The target is a bacterial IrrE N-terminal-like domain-containing protein, or possibly one domain of it: MGVKSLSEIRNYLEKVAANHNIEIIWTNKLAPETPPGCSLHYRNIVMNLNWHHPAEISFQLAHEISHILNGDETDICFYHATFTGKHSVEYKANTGAVKLMVPFYCQGVPKETINVYDFMESYEVPSYLDNVVREEVHNYYISNGY

The starting design is a 66-residue minibinder: MDLSKVFTPEELEEAEKLKERMKKQLEKSNPLKVWFLALVKAYSEGKREEVLFIIEIMNKWIKKLE

Computed backbone of the complex, before any changes:
Amino acid sequence: MGVKSLSEIRNYLEKVAANHNIEIIWTNKLAPETPPGCSLHYRNIVMNLNWHHPAEISFQLAHEISHILNGDETDICFYHATFTGKHSVEYKANTGAVKLMVPFYCQGVPKETINVYDFMESYEVPSYLDNVVREEVHNYYISNGY
Amino acid sequence: MDLSKVFTPEELEEAEKLKERMKKQLEKSNPLKVWFLALVKAYSEGKREEVLFIIEIMNKWIKKLE
Repeated sequence: MGVKSLSEIRNYLEKVAANHNIEIIWTNKLAPETPPGCSLHYRNIVMNLNWHHPAEISFQLAHEISHILNGDETDICFYHATFTGKHSVEYKANTGAVKLMVPFYCQGVPKETINVYDFMESYEVPSYLDNVVREEVHNYYISNGY
Repeated sequence: MDLSKVFTPEELEEAEKLKERMKKQLEKSNPLKVWFLALVKAYSEGKREEVLFIIEIMNKWIKKLE
């Protein structure tokens, strides 16, 4: 794990959701391969506690929150980790997830010690997002006078 | 598998209704395909709690698309 534990990032994301009137439904009744999803109309998210990659769950949650925050015309969305093109709703949700998580991950961490690879490995962030993560880390430290 | 040994008649009816509703919405949107396949698999395997949970969520979410 990097400087933030899995419980810390989940708690942070749950607070983000609450502040935007987003309900999170955690379930252990789905199969390990069934992805989480959301309803933009009802502003709620179903998260799969049985997901076969437990470390990815936090990124999945950030992804679903981003669907709702982006306000897409698509009412129902399900998590999709693979690259689908820069115009896709899923790409926008994945980049939005990175934008939510990076500032929290970097908070209180010296610029010279931050490790993009550790971030992406800890939360199983899709590898195609490498440049997005690097740009957001750079932007974080620029904005905070580094 | 004899699904009547796993599910009540009411549960079987509700599952079939949901399958038809999701199939109709699939003609309009690819996002529903993922949970449709999950429902079909869980139903064929007699996974009662999983089927009932999917029914609960999808009945609500799909209603707004209709």

The site spans several target strands and neighboring loops, with nonpolar surface from Leu30, Pro35, Val46, Ile76 and Phe78. The binder meets it with helices 2 and 3, presenting Trp35, Phe53 and Trp61 among smaller side chains. Nothing here has been assayed: the structures and all effects on binding are model predictions. Each trial mutates the best design so far, called the reference.

## Trial 1: K64V

So here's the deal with K64V: it is predicted to bind the target better. Binder Lys64, in helix 3, lies against target His41 and Tyr42. Valine keeps both contacts and picks up target Asp75, which binder Leu65 lets go. A compact nonpolar side chain may fit beside these rings better than a flexible lysine. This becomes the reference.

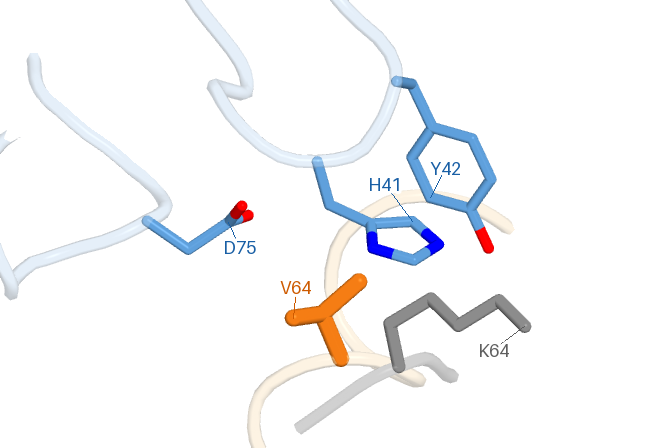
K64V with target His41, Tyr42 and Asp75, showing the old side chain in gray, the new one in orange and target residues in blue. Each close-up shows one of several predicted models, with close polar atoms joined by dashes; the discussion ignores those that don't recur across predictions.

## Trial 2: E50D/I54G

This variant's affinity is estimated to be far lower than the reference's. In binder helix 3, Glu50 contacts target Lys29 and Leu30, and Ile54 also covers that leucine. With both shortened, the binder cannot be placed reliably. Lost packing and glycine's poor helix propensity are plausible causes, but the mutations can't be separated.

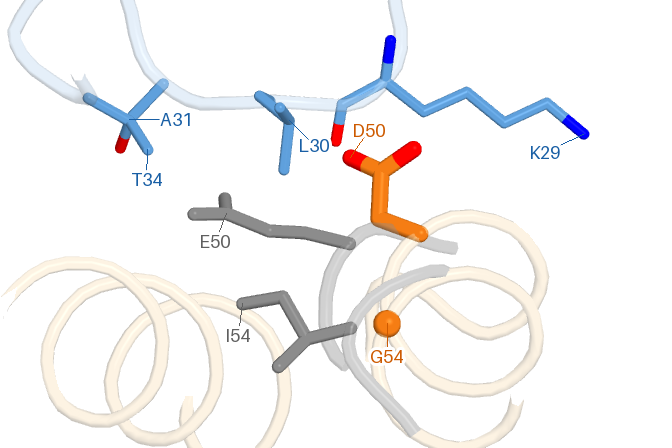
E50D/I54G with target Lys29, Leu30, Ala31 and Thr34.

## Trial 3: K63E

K63E is predicted to have essentially no effect on binding. Binder Lys63, in helix 3, has no consistent partner, and glutamate only grazes target Tyr42. Binder Lys60 loses its backbone hydrogen bond to that tyrosine at no apparent net cost. The reference stays.

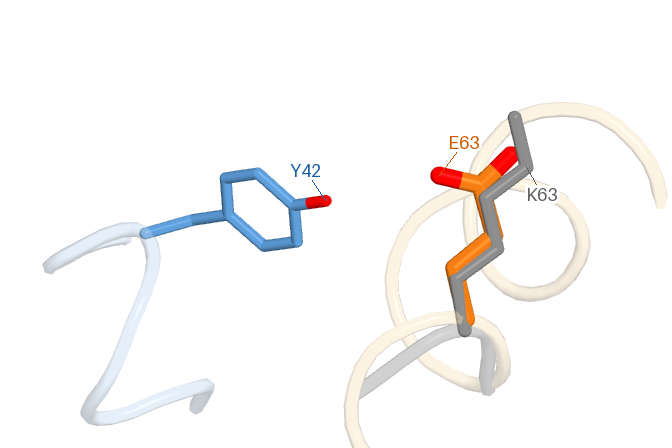
K63E with target Tyr42.

## Trial 4: E50L

With E50L, the prediction is much worse binding. Where binder Glu50 rests on target Lys29 and Leu30, leucine might look like a reasonable substitute, yet the variant has no dependable binding geometry. Perhaps the negative charge near that lysine matters, although no salt bridge is modelled between them.

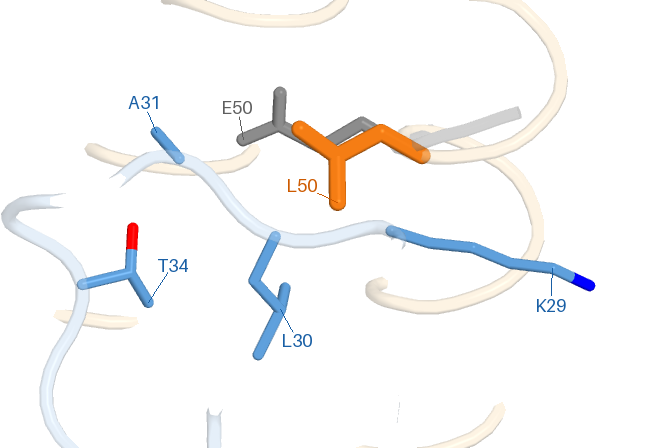
E50L laid onto the reference pose, with target Lys29, Leu30, Ala31 and Thr34.

## Trial 5: I62F/L65M

The estimated affinity of I62F/L65M is lower than the reference's. In binder helix 3, Phe62 makes fuller contact with target Ile76 than isoleucine does, and Met65 keeps leucine's contact there. Binder Met58 gains packing on target Phe78, but binder Trp61 and Val64 lose theirs on target Asn44 and Asp75, respectively. The pair may be nudging the helix out of place.

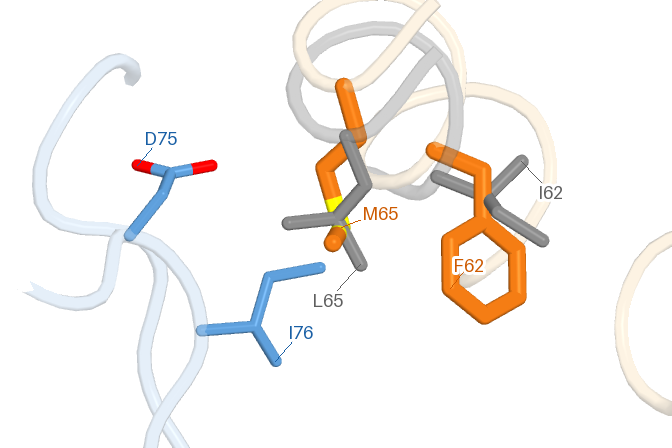
I62F/L65M with target Asp75 and Ile76.

## Trial 6: M58W

M58W is predicted to weaken binding sharply. Binder Met58, in helix 3, just brushes target Phe78, and tryptophan finds no stable contact. Meanwhile binder Trp61 stops packing against target Tyr42 and Asn44, suggesting that the large ring disturbs its neighbor one turn away.

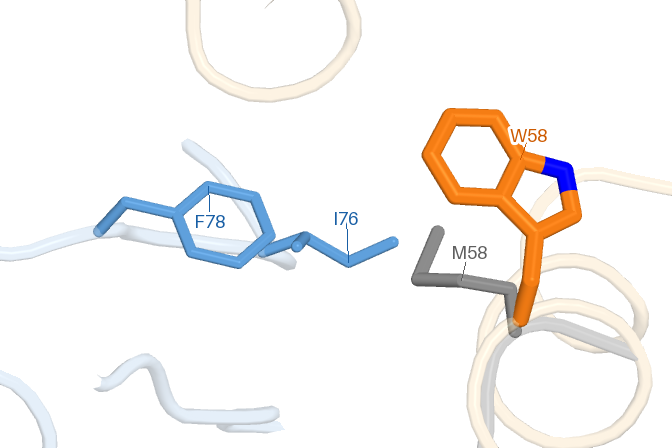
M58W with target Ile76 and Phe78.

## Trial 7: K23E/V34P

Here's the deal with K23E/V34P: it is expected to bind better. Binder position 23, in helix 1, has no steady target contact either way. In helix 2, Pro34 meets target Pro35 and Phe78 just as valine does, so the contacts don't explain the gain. Proline could stiffen the backbone, or the charge reversal could help. Both mutations join the reference.

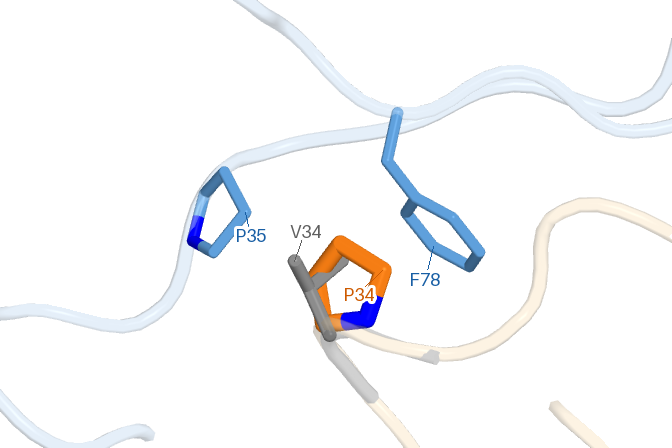
V34P with target Pro35 and Phe78.

## Trial 8: L32Q/L65N

Computed affinity for L32Q/L65N falls below the reference's. Both binder leucines, in helices 2 and 3, sit against target Ile76. Gln32 keeps that contact and adds target Phe78, while Asn65 switches to hydrogen bonding with target Asp75, which binder Val64 loses. Polar amides probably make poor replacements for leucine around a hydrophobic side chain.

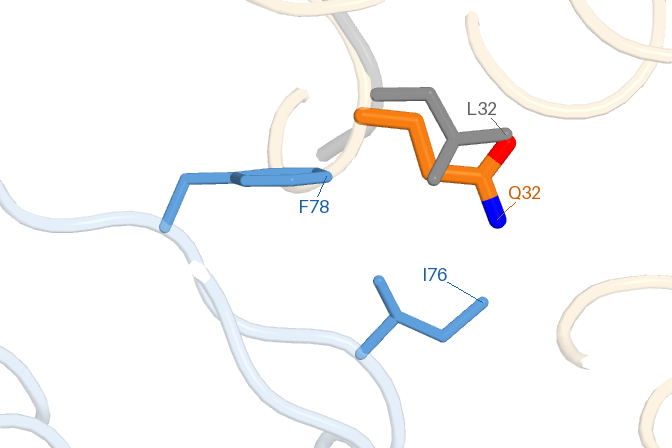
L32Q with target Ile76 and Phe78.

## Trial 9: W61V

W61V greatly weakens predicted binding. Binder Trp61, in helix 3, spans target Gly37, Cys38, Ser39, Tyr42, Asn44, Val46, Ile76 and Phe78, and hydrogen bonds to Asn44. With valine, no convincing complex emerges, presumably because it supplies neither the indole's broad surface nor its hydrogen bond donor.

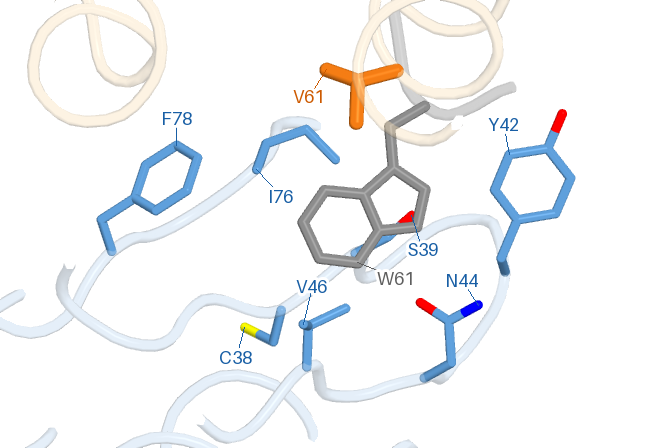
W61V with target Cys38, Ser39, Tyr42, Asn44, Val46, Ile76 and Phe78.

## Trial 10: P9E/L32F

For P9E/L32F, the modelled result is much poorer binding. Binder position 9, in helix 1, has no regular target partner before or after. Binder Phe32 retains leucine's contact with target Ile76 and adds Phe78, but binder Leu65 loses Ile76. The ring may crowd this patch, though P9E could also contribute.

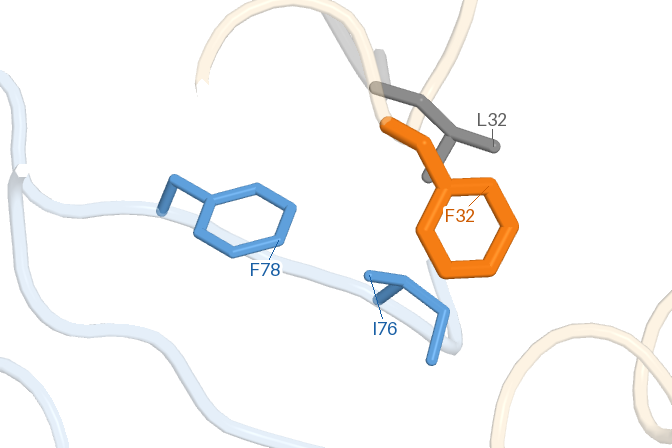
L32F with target Ile76 and Phe78.

## Trial 11: P34W/I62L

The affinity of P34W/I62L is estimated to be far below the reference's. Binder Trp34 keeps target Pro35 but loses Phe78, which binder Leu32 now touches. Binder Leu62, like isoleucine, only skims target Ile76. Replacing proline with a bulky ring is the more obvious suspect, but it isn't tested alone.

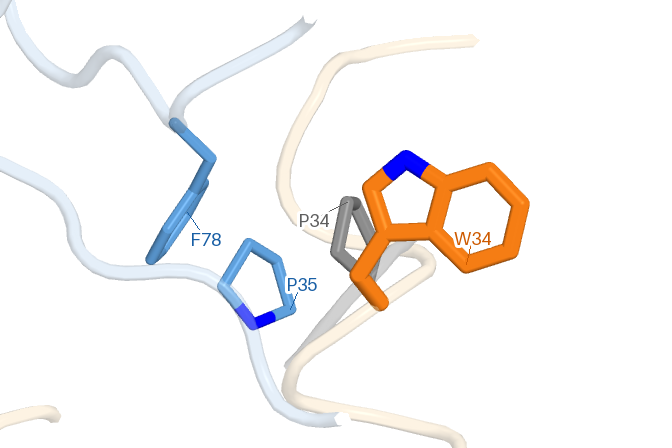
P34W with target Pro35 and Phe78.

## Trial 12: E50R/F53V

E50R/F53V is expected to weaken binding severely. Binder Phe53, in helix 3, covers target Ile25, Thr27, Lys29, Leu30 and Val46, whereas valine reaches only Lys29 and Leu30. Binder Arg50 keeps target Leu30 but trades Lys29 for Ala31. Reduced nonpolar coverage and a positive charge near the target lysine could both hurt.

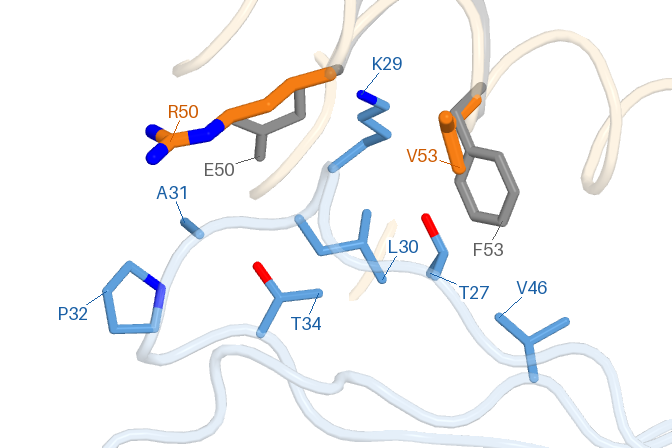
E50R/F53V with target residues including Thr27, Lys29, Leu30, Ala31 and Val46.

## Trial 13: P34F/V64P

The story with P34F/V64P is far worse predicted binding. Binder Phe34 keeps target Pro35 and swaps Phe78 for His80. Binder Pro64 gives up valine's contacts with target His41, Tyr42 and Asp75, while binder Trp61 and Leu65 lose target Tyr42 and Ile76, respectively. Proline lacks a backbone NH and may distort helix 3 here, although the two mutations' effects are entangled.

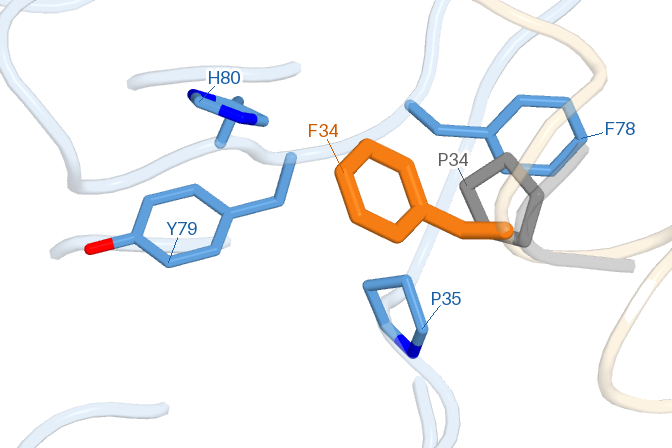
P34F with target Pro35, Phe78, Tyr79 and His80.

## Trial 14: P31K

The P31K variant's affinity is estimated to be higher than the reference's. Binder Pro31, in a loop, makes only glancing contact with target Thr74, Ile76 and Phe78. Lysine forms a salt bridge with target Asp75 and lies against Ile76. Its charged tip and nonpolar stem seem to suit this pair, outweighing binder Pro34's lost contact with target Phe78. P31K is carried forward.

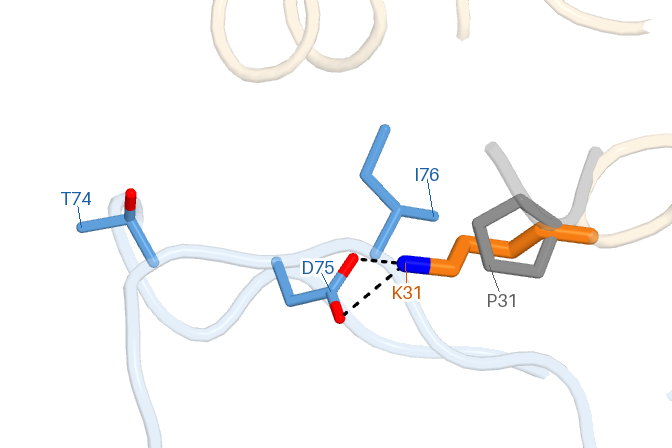
P31K with target Thr74, Asp75 and Ile76.

## Trial 15: W61P

W61P is predicted to weaken binding drastically. Binder Trp61's extensive contacts give way to just a backbone hydrogen bond with target Tyr42. Binder Val64 loses target His41 and Tyr42, and target Ile76 passes from binder Leu65 to Met58. As with valine, losing the indole is the likely problem, perhaps compounded by a bent helix.

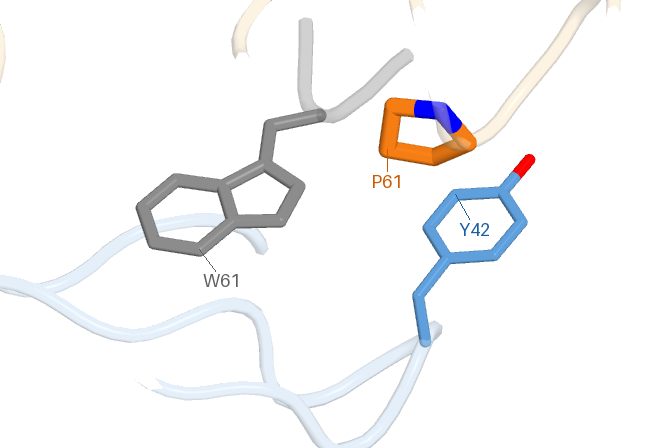
W61P with target Tyr42, the old binder laid onto the new pose.

## Trial 16: K60V

So here's the deal with K60V: it is modelled to bind about the same. In binder helix 3, valine preserves Lys60's packing against target Tyr42 but drops the backbone hydrogen bond. As with K63E, that bond looks dispensable. The reference is unchanged.

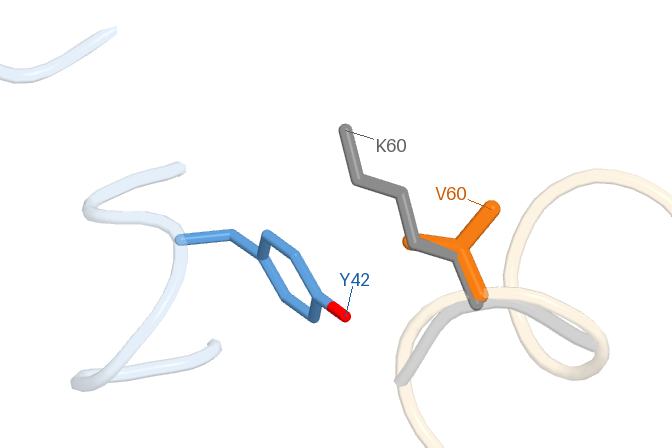
K60V with target Tyr42.

The best design carries K23E/P31K/V34P/K64V and is predicted to bind far better than the start, with a confidently modelled interface: MDLSKVFTPEELEEAEKLKERMEKQLEKSNKLKPWFLALVKAYSEGKREEVLFIIEIMNKWIKVLE

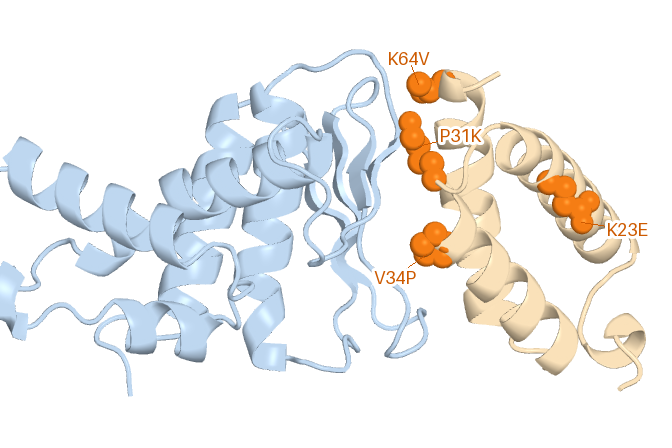
The final complex, with the target in pale blue, the binder in pale orange and side chains that differ from the start as orange spheres.

Against this target, the predictions favor an aromatic core on the binder. Trp61 has the clearest support, covering the target strands and hydrogen bonding to target Asn44. Binder Phe53 and Trp35 both cover target Leu30 and Val46, and Trp35 also hydrogen bonds to the target's Pro35 backbone, though no trial tests it.

Around that core, they favor binder Lys31 beside target Asp75, a compact Val64 against target His41 and Tyr42, and Glu50 near target Lys29. Paired mutations give weaker support to binder Pro34, Ile54 on target Leu30, and leucines at 32 and 65 around target Ile76. Binder positions 60 and 63 tolerate the substitutions tried.

The predictions argue against shrinking the binder's core aromatics, replacing Glu50, adding large rings at 32, 34, 58 or 62, or putting proline or glycine into helix 3, though several of these warnings rest on double mutants. Check what a new contact costs its neighbors before counting it as a gain.